The target is the ESX secretion-associated protein EspG from Streptomyces.

Target sequence: MASPEMYTAPGIVPLDLSAVAVGDDIAGYVDAGSILAFLPAVTEQHRSDVLHSVLFAQRRADRECARFGNPRQWLVSYRRALDEMGWNASPLGAPGPVSGAGPLDHVLLEALQSAEVPDDQRAALGGALAAEMALPDNAPAAEIFEGASHKRKNALFQVATVTEHEGRVVMNGGVFWLTADYFAHLLQLDVAASHSLTAAVGPMRLNDVVYAQVRDRVMEKVARG

Starting binder: MIILKSSNIKLKAKSGNKKYVAELIKVLKIVEKLSDDPEEVKKLIKKYYKKYFEAIKNGESKDVVYFYYDILKFLLFYLKNGGDAEVRLKR

The two are predicted to dock like this:
Amino acid sequence: MASPEMYTAPGIVPLDLSAVAVGDDIAGYVDAGSILAFLPAVTEQHRSDVLHSVLFAQRRADRECARFGNPRQWLVSYRRALDEMGWNASPLGAPGPVSGAGPLDHVLLEALQSAEVPDDQRAALGGALAAEMALPDNAPAAEIFEGASHKRKNALFQVATVTEHEGRVVMNGGVFWLTADYFAHLLQLDVAASHSLTAAVGPMRLNDVVYAQVRDRVMEKVARG
Amino acid sequence: MIILKSSNIKLKAKSGNKKYVAELIKVLKIVEKLSDDPEEVKKLIKKYYKKYFEAIKNGESKDVVYFYYDILKFLLFYLKNGGDAEVRLKR
């Protein structure tokens, strides 16, 4: 089991999924405005690569664009950062409305089902979302995710699952945004059409050869904050 | 409406309602003998994660899938908060 210190950077905090695991371990993390669930086959190196690159891309996009004031332009910046590090993030180029009503965590899981994310991956993300929602308000993961995912009436955040097959890393998920009159806790929101939930969802593949060339620089930059 | 086994207690399969959540915890105390013992709560978490996963895998209806997911979610909340879980869910 990789220790939290191996993946430590300001903005990355593990979620405790030990009670959920039956046999194989799922790993969950808050990664700034993202919640990521890792399936067991993902190696420790690739788990670190995903966590650091996703954090880096969010920070790059935040520097270039207001996350909550201009979500479409933020998405362009975020996608560009991922692409530059070796991700094929082409699914992020096609945001559109998300249909559905009810608790946001349900709506997110339905969106991934509609995007054909496999059953085991959706179940793992459900566990990670449930674990985040169970946290007390002052838990580090809760403070980071709530602070990075919404401000005033705007929310922008990411959820994804991560798998690895024959050395190839895939992140299945996307970027979501919406408006609401008030957020107590993001995932507790009861979604309606007036919230205008929008997302770009799909599989994103990491070119490990490309990322290996930038890995040390990315790790150094995210460690500084 | 979904009925937990070995009981004719009826639950509303309508998530997002805080009153429904509090009722769910009360029913779990009766049907599953839910207690504050963390090891017993962890056993239930594993049970309901399995039910949730199998419901997805078997293509069960959304009502069944999210009923098990909501139970899992509230058991995780209960594990973190113990006997105060109902009070915190009312917020």

All structures here are computer models, and every effect on binding is predicted from them rather than measured.

Round 1. How does a variant with Y to K at position 49, K to E at position 57, F to M at position 77 and K to Y at position 80 fare against the starting binder?

Prediction: It fares far worse. Binder Y49 lies against target V20 and A123, whereas K49 trades A123 for V22, probably a poor setting for a charge. Y80 gives up a salt bridge to target D16 for a hydrogen bond to its backbone, and the binder shifts. The starting binder remains the working design.

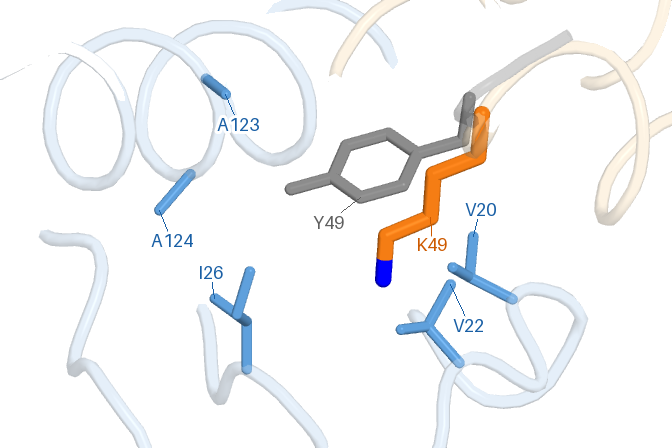
Y to K at position 49, old side chain gray and new orange, with target V20, V22, A123 and A124 in blue. Only one of the repeated predictions is pictured each time, with dashes for its possible hydrogen bonds; the text counts only contacts that most of the models share.

Round 2. Will S to E at position 15, K to L at position 62 and F to V at position 77 let the binder engage the target more strongly?

Prediction: No, much weaker binding is expected. Leucine cannot replace the salt bridge from binder K62 to target E110, and the small V77 loses hold of target A134. The binder also moves, and its Y66 leaves target L109.

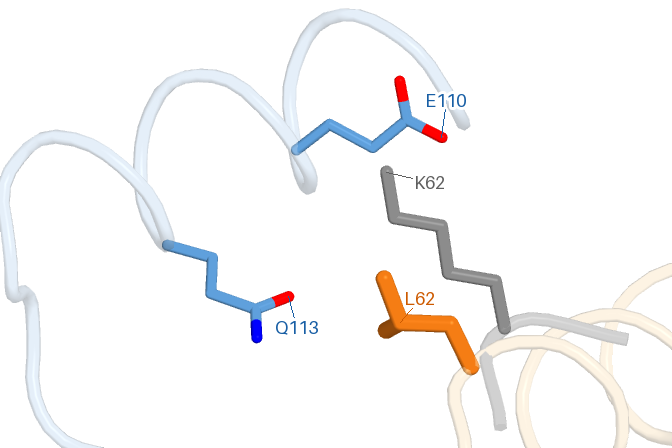
K to L at position 62, with target E110 and Q113.

Round 3. Where do Y to H at position 52, K to R at position 57, L to Y at position 79 and K to I at position 80 land the binder relative to the working design?

Prediction: On par. Binder H52 only grazes target A123 and I80 loses the salt bridge to target D16, while Y79 settles against target A19. Gains and losses may cancel, and the mutations are not kept.

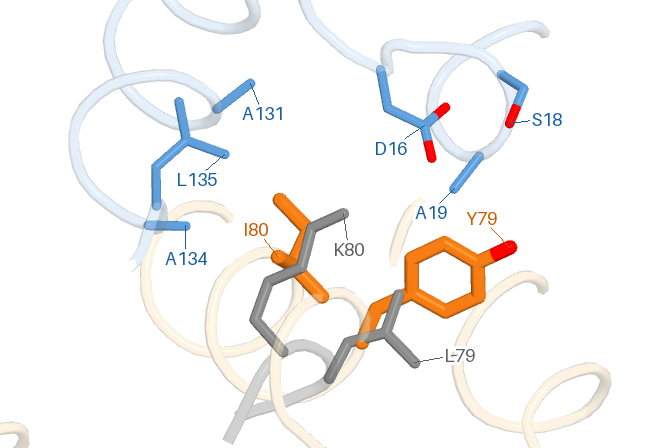
K to I at position 80 and L to Y at position 79, with target D16, A19 and A134.

Round 4. What happens to binding with I to N at position 9 and L to F at position 76?

Prediction: It likely goes up. On the binder's third helix, F76 keeps leucine's contacts with target V20 and A130 and adds A131. Alanines leave room on a helix surface, which the larger ring may fill. Binder N9 makes no lasting contact here, though neither mutation is tested alone. Both enter the working design.

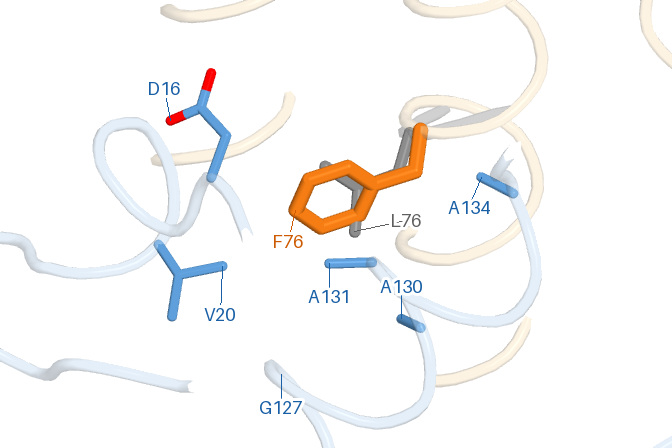
L to F at position 76, with target V20, A130 and A131.

Round 5. What's the verdict on Y to D at position 49, K to I at position 62 and F to L at position 77?

Prediction: Very unfavorable, with no reliable placement of the binder. In the working design, Y49 covers target V20, I26 and A123, K62 meets target E110, and F77 rests on target M133 and A134. Putting a charged aspartate against the nonpolar patch is one plausible cost.

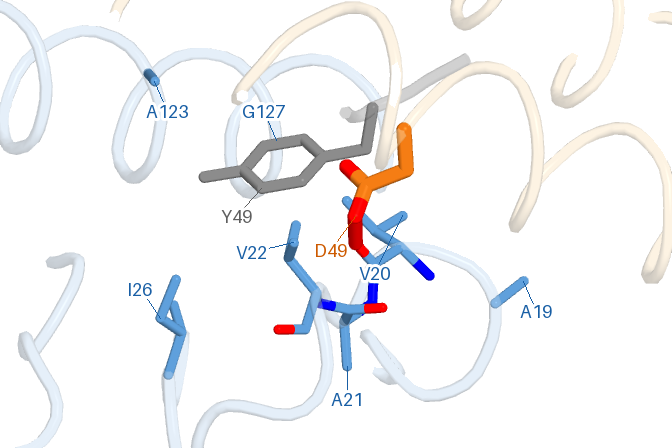
Y to D at position 49, with target V20, I26 and A123.

Round 6. How does the binder fare with K to E at position 42, Y to W at position 66, K to E at position 73 and F to L at position 76?

Prediction: It fares far worse than the working design. Binder K73 forms a salt bridge with target D105; E73 brings like charges together, and neighboring binder Y69 loses its hydrogen bond to that aspartate. L76 gives up target A131, while W66 preserves the tyrosine's contacts. Repulsion probably contributes.

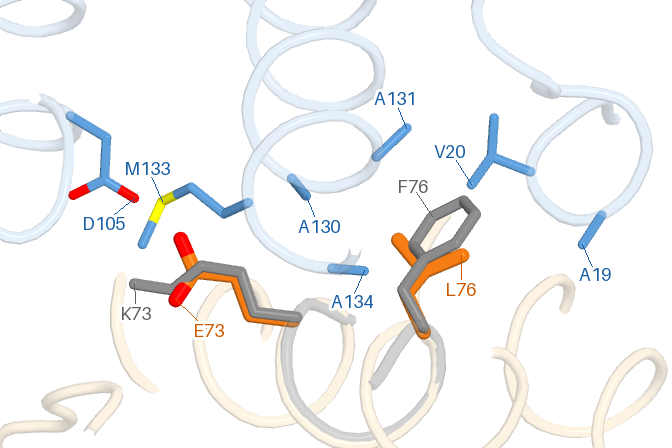
F to L at position 76 and K to E at position 73, with target D105, A130, A131 and M133.

Round 7. Will I to V at position 56, K to F at position 57 and K to E at position 73 strengthen the binder's grip?

Prediction: No, the expected grip is far weaker, and the modelled complex is too uncertain to show new contacts. E73 again removes the positive partner of target D105. Shortening binder I56 may also loosen its fit against target D119 and A123.

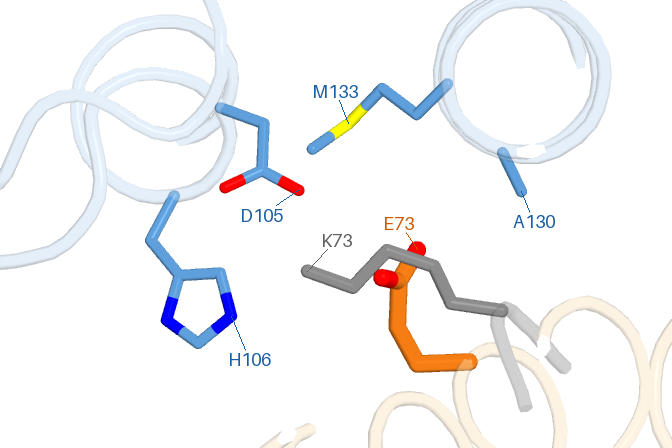
K to E at position 73, laid onto the earlier design's pose, with target D105, A130 and M133.

Round 8. Where does a variant with K to E at position 50 and Y to F at position 52 stand relative to the working design?

Prediction: About level. Binder F52 covers target A123 and G126 as tyrosine does, suggesting that the hydroxyl is dispensable. E50 only brushes target V22. Elsewhere, binder F53 gains target D119 while K80 loses its salt bridge. The working design is unchanged.

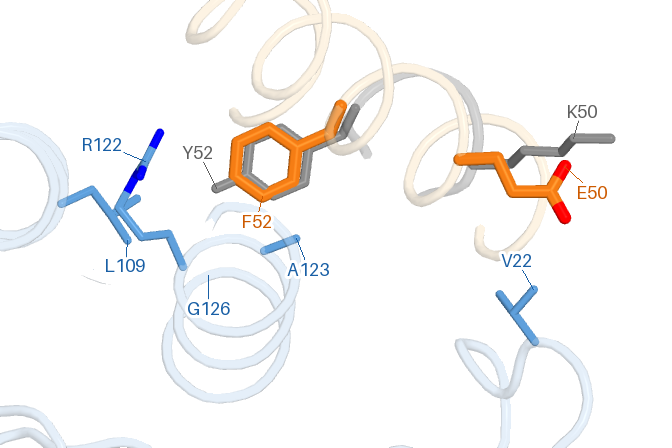
Y to F at position 52 and K to E at position 50, with target V22, A123 and G126.

Round 9. What do I to F at position 25, Y to F at position 49 and N to F at position 81 do to binding?

Prediction: It likely rises. On the binder's second helix, F49 loses target I26 and the hydrogen bonds to the target backbone at A123 and A124, but adds A21 and V22. F81 exchanges a hydrogen bond for packing against target A134 and P136. Both patches seem to suit a nonpolar ring. The binder's third strand also engages, with R88 pairing with target D137 and L89 bonding through the backbone to target Q188. Binder F25 stays off the interface. All three mutations carry forward, their separate shares unknown.

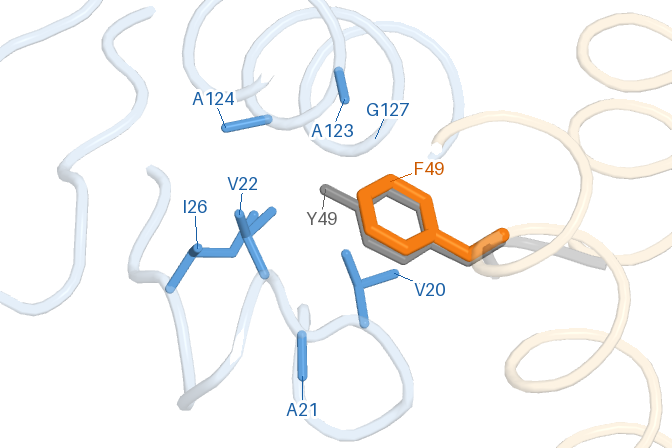
Y to F at position 49, with target V20, A21, V22 and A123.

Round 10. What's the verdict on K to V at position 42, F to Q at position 49, K to E at position 73 and L to A at position 89?

Prediction: Unfavorable, with far weaker computed binding and no trustworthy arrangement of the pair. Judging from the old contacts, glutamine removes a ring from the patch around target V20, and glutamate again opposes target D105. Either could be costly.

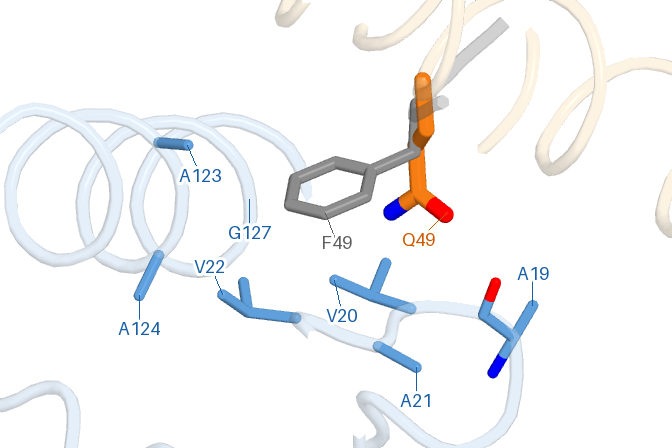
F to Q at position 49, laid onto the earlier design's pose, with target V20, A21, V22 and A123.

Round 11. How does a variant with Y to Q at position 69, F to Y at position 81 and R to M at position 88 compare with the working design?

Prediction: It does far worse, and its position on the target is uncertain. Binder Y69 hydrogen-bonds to target D105 while lying against H106, L109 and G126, a double role glutamine is unlikely to fill. Methionine also cannot form the salt bridge that R88 makes with target D137.

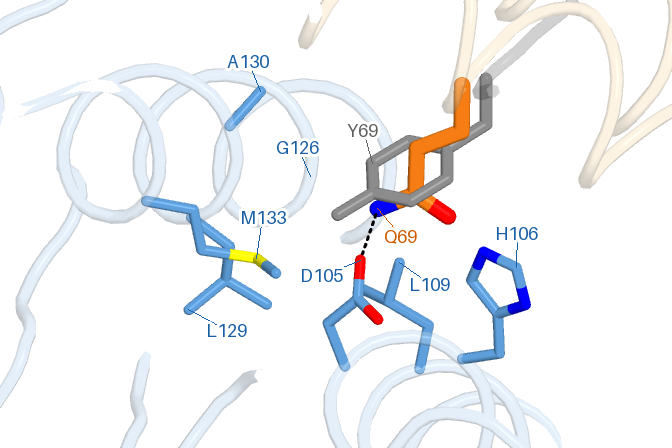
Y to Q at position 69, with target D105, H106, L109 and G126.

Round 12. Will F to T at position 49, I to V at position 56, Y to H at position 66 and L to F at position 89 make the binder hold more tightly?

Prediction: No, the modelled hold is much looser. T49 loses target A21 and A123. H66 keeps a hydrogen bond to target E110 but leaves H106 and L109, and F89 loses the backbone bond to target Q188. V56 retains its partners. Smaller side chains at binder positions 49 and 66 may cover too little surface.

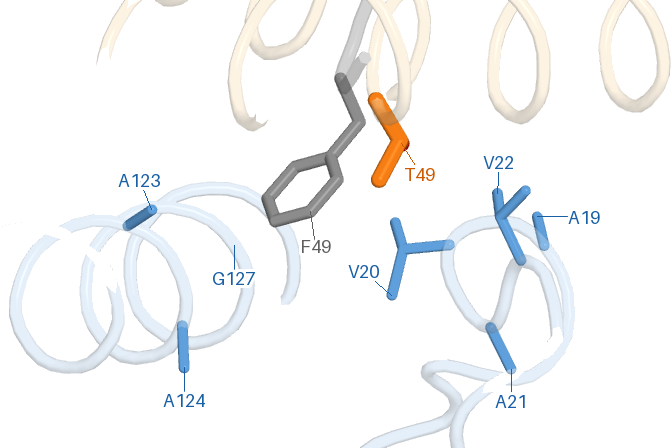
F to T at position 49, with target V20, A21, V22 and A123.

Round 13. Where does the binder land with F to A at position 53, V to E at position 64, D to L at position 70 and F to L at position 76?

Prediction: Far below the working design, with no dependable model of the complex. The mutations remove the ring lying on target V22, D120 and A123, the side chain bonded to target H106, and the ring reaching target A131. Their effects cannot be separated.

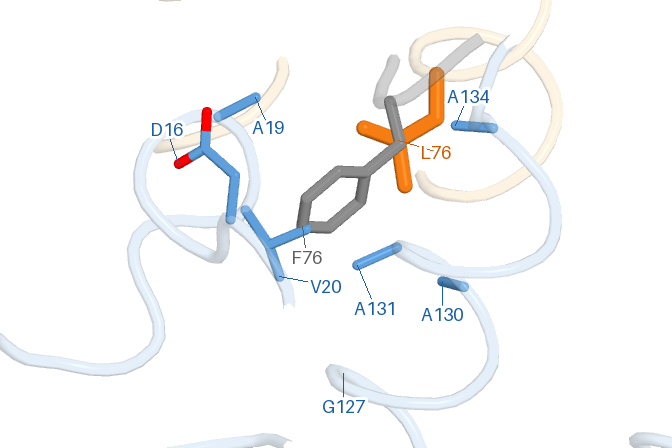
F to L at position 76, with target V20, A130 and A131.

Round 14. What happens to binding after F to V at position 76 and K to A at position 80?

Prediction: It likely goes down. V76 only skims target V20, A130 and A131, and binder F49 and F53 lose contacts on the target loop from V20 to V22. A80 still meets target A134. This fits a need for bulk at position 76, although the two mutations come together.

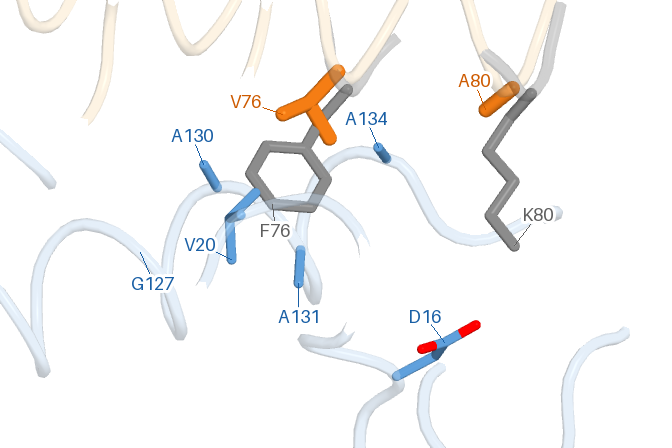
F to V at position 76 and K to A at position 80, with target V20, A130, A131 and A134.

Round 15. What's the verdict on E to K at position 32, K to E at position 50, Y to F at position 52 and K to Y at position 80?

Prediction: Favorable, as computed binding improves. Y80 hydrogen-bonds to the target backbone at A131 and spreads over A134, L135 and P136. F52 adds target G126, while binder K32 and E50 make no stable contact. The binder's second strand gains contacts, with N9, K10 and L11 meeting target D137, Q188 and M133 respectively, as binder R88 releases target L135 and D137.

All four mutations join the working design. Those at 50 and 52 are neutral on an earlier design in round 8, and Y80 is part of round 1's much poorer variant, so the gain is best credited to the combination.

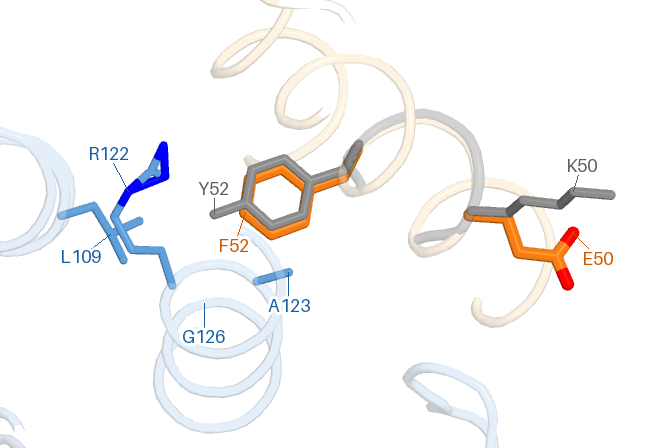
Y to F at position 52 and K to E at position 50, with target L109, R122, A123 and G126.

Round 16. How does the binder fare with N to D at position 8, K to H at position 10 and L to A at position 11?

Prediction: It fares worse than the working design. Binder L11 nestles against target M133, A134 and Q188, and alanine loses these contacts. The strand's hydrogen bonds to target D137 and Q188 disappear, as does the salt bridge from binder K14 to target D190. The leucine may help anchor this whole edge.

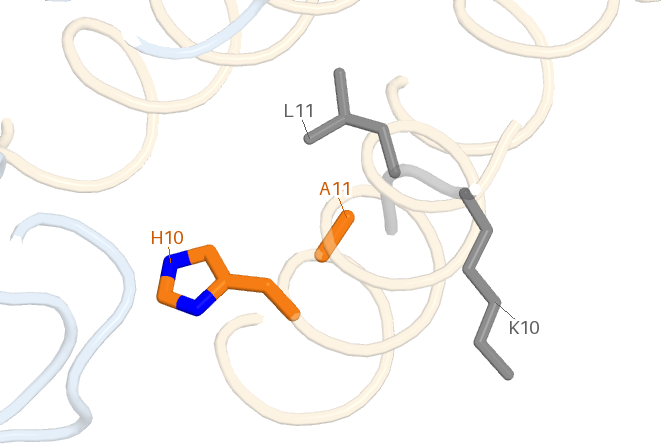
L to A at position 11 and K to H at position 10, with the old binder laid onto the new pose and no target residue near enough to draw.

Round 17. Will K to F at position 42, F to Y at position 52, L to M at position 72 and F to M at position 77 give stronger engagement?

Prediction: No, it is expected to be far weaker. M72 loosens contact with target A130, and binder residues 9 to 11 lose their recently gained contacts. Yet Y52 and M77 keep their partners and F42 rests on target A19, so the local contacts do not explain so large a drop.

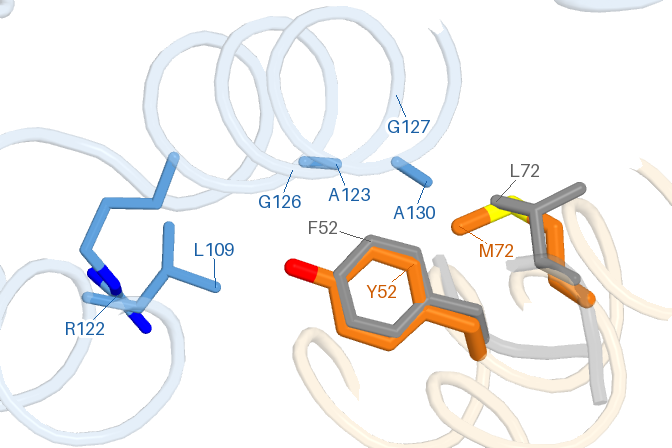
F to Y at position 52 and L to M at position 72, with target A123, G126, G127 and A130.

Round 18. Where does a variant with K to Y at position 42 and Y to F at position 66 land relative to the working design?

Prediction: Below it. F66 preserves the packing but loses hydrogen bonds to target E110 and the H106 backbone, so this hydroxyl may matter. Y42 gains a hydrogen bond to target D16, while binder residues 9 to 11 again lose contacts. Neither mutation is kept.

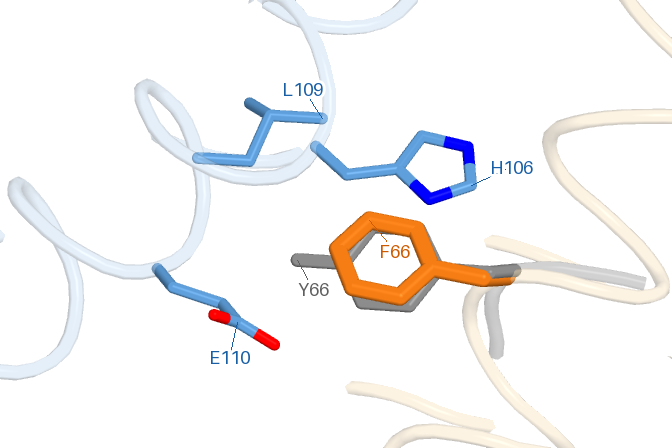
Y to F at position 66, with target H106, L109 and E110.

The best design overall combines the mutations of rounds 4, 9 and 15. It is predicted to bind far better than the starting binder, and its interface is modelled with confidence.

Final sequence: MIILKSSNNKLKAKSGNKKYVAELFKVLKIVKKLSDDPEEVKKLIKKYFEKFFEAIKNGESKDVVYFYYDILKFLFFYLYFGGDAEVRLKR

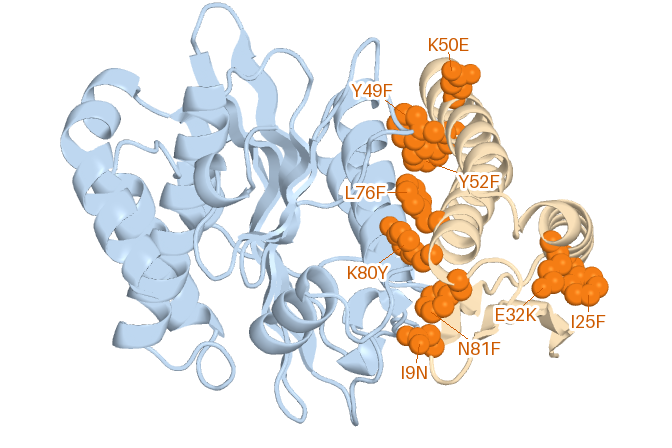
The whole final complex, with the target pale blue, the binder pale orange and side chains that differ from the start as orange spheres.

For this target, the predictions favor large nonpolar side chains over a surface rich in alanine, glycine and valine, though every preference is inferred from grouped mutations. On the binder's second helix, F49, F52, F53 and I56 surround target A123, with F49 and F53 also reaching the target loop at V22. On the third helix, F76, F77, Y80 and F81 cover the target from A130 to P136.

They also favor matched polar partners: binder K73 and Y69 for target D105, and binder K62 and Y66 for target E110. Tyrosine appears useful at 66, 69 and 80, while phenylalanine suffices at 49 and 52. Along the binder's second strand, they favor a nonpolar side chain such as L11 against target M133, flanked by backbone bonds to target Q188.

The changes to avoid, by these predictions, are a negative charge at binder position 73, charged or small polar residues at 49, smaller side chains at 11, 53, 76 or 77, and loss of the polar contacts at 62, 66 and 69.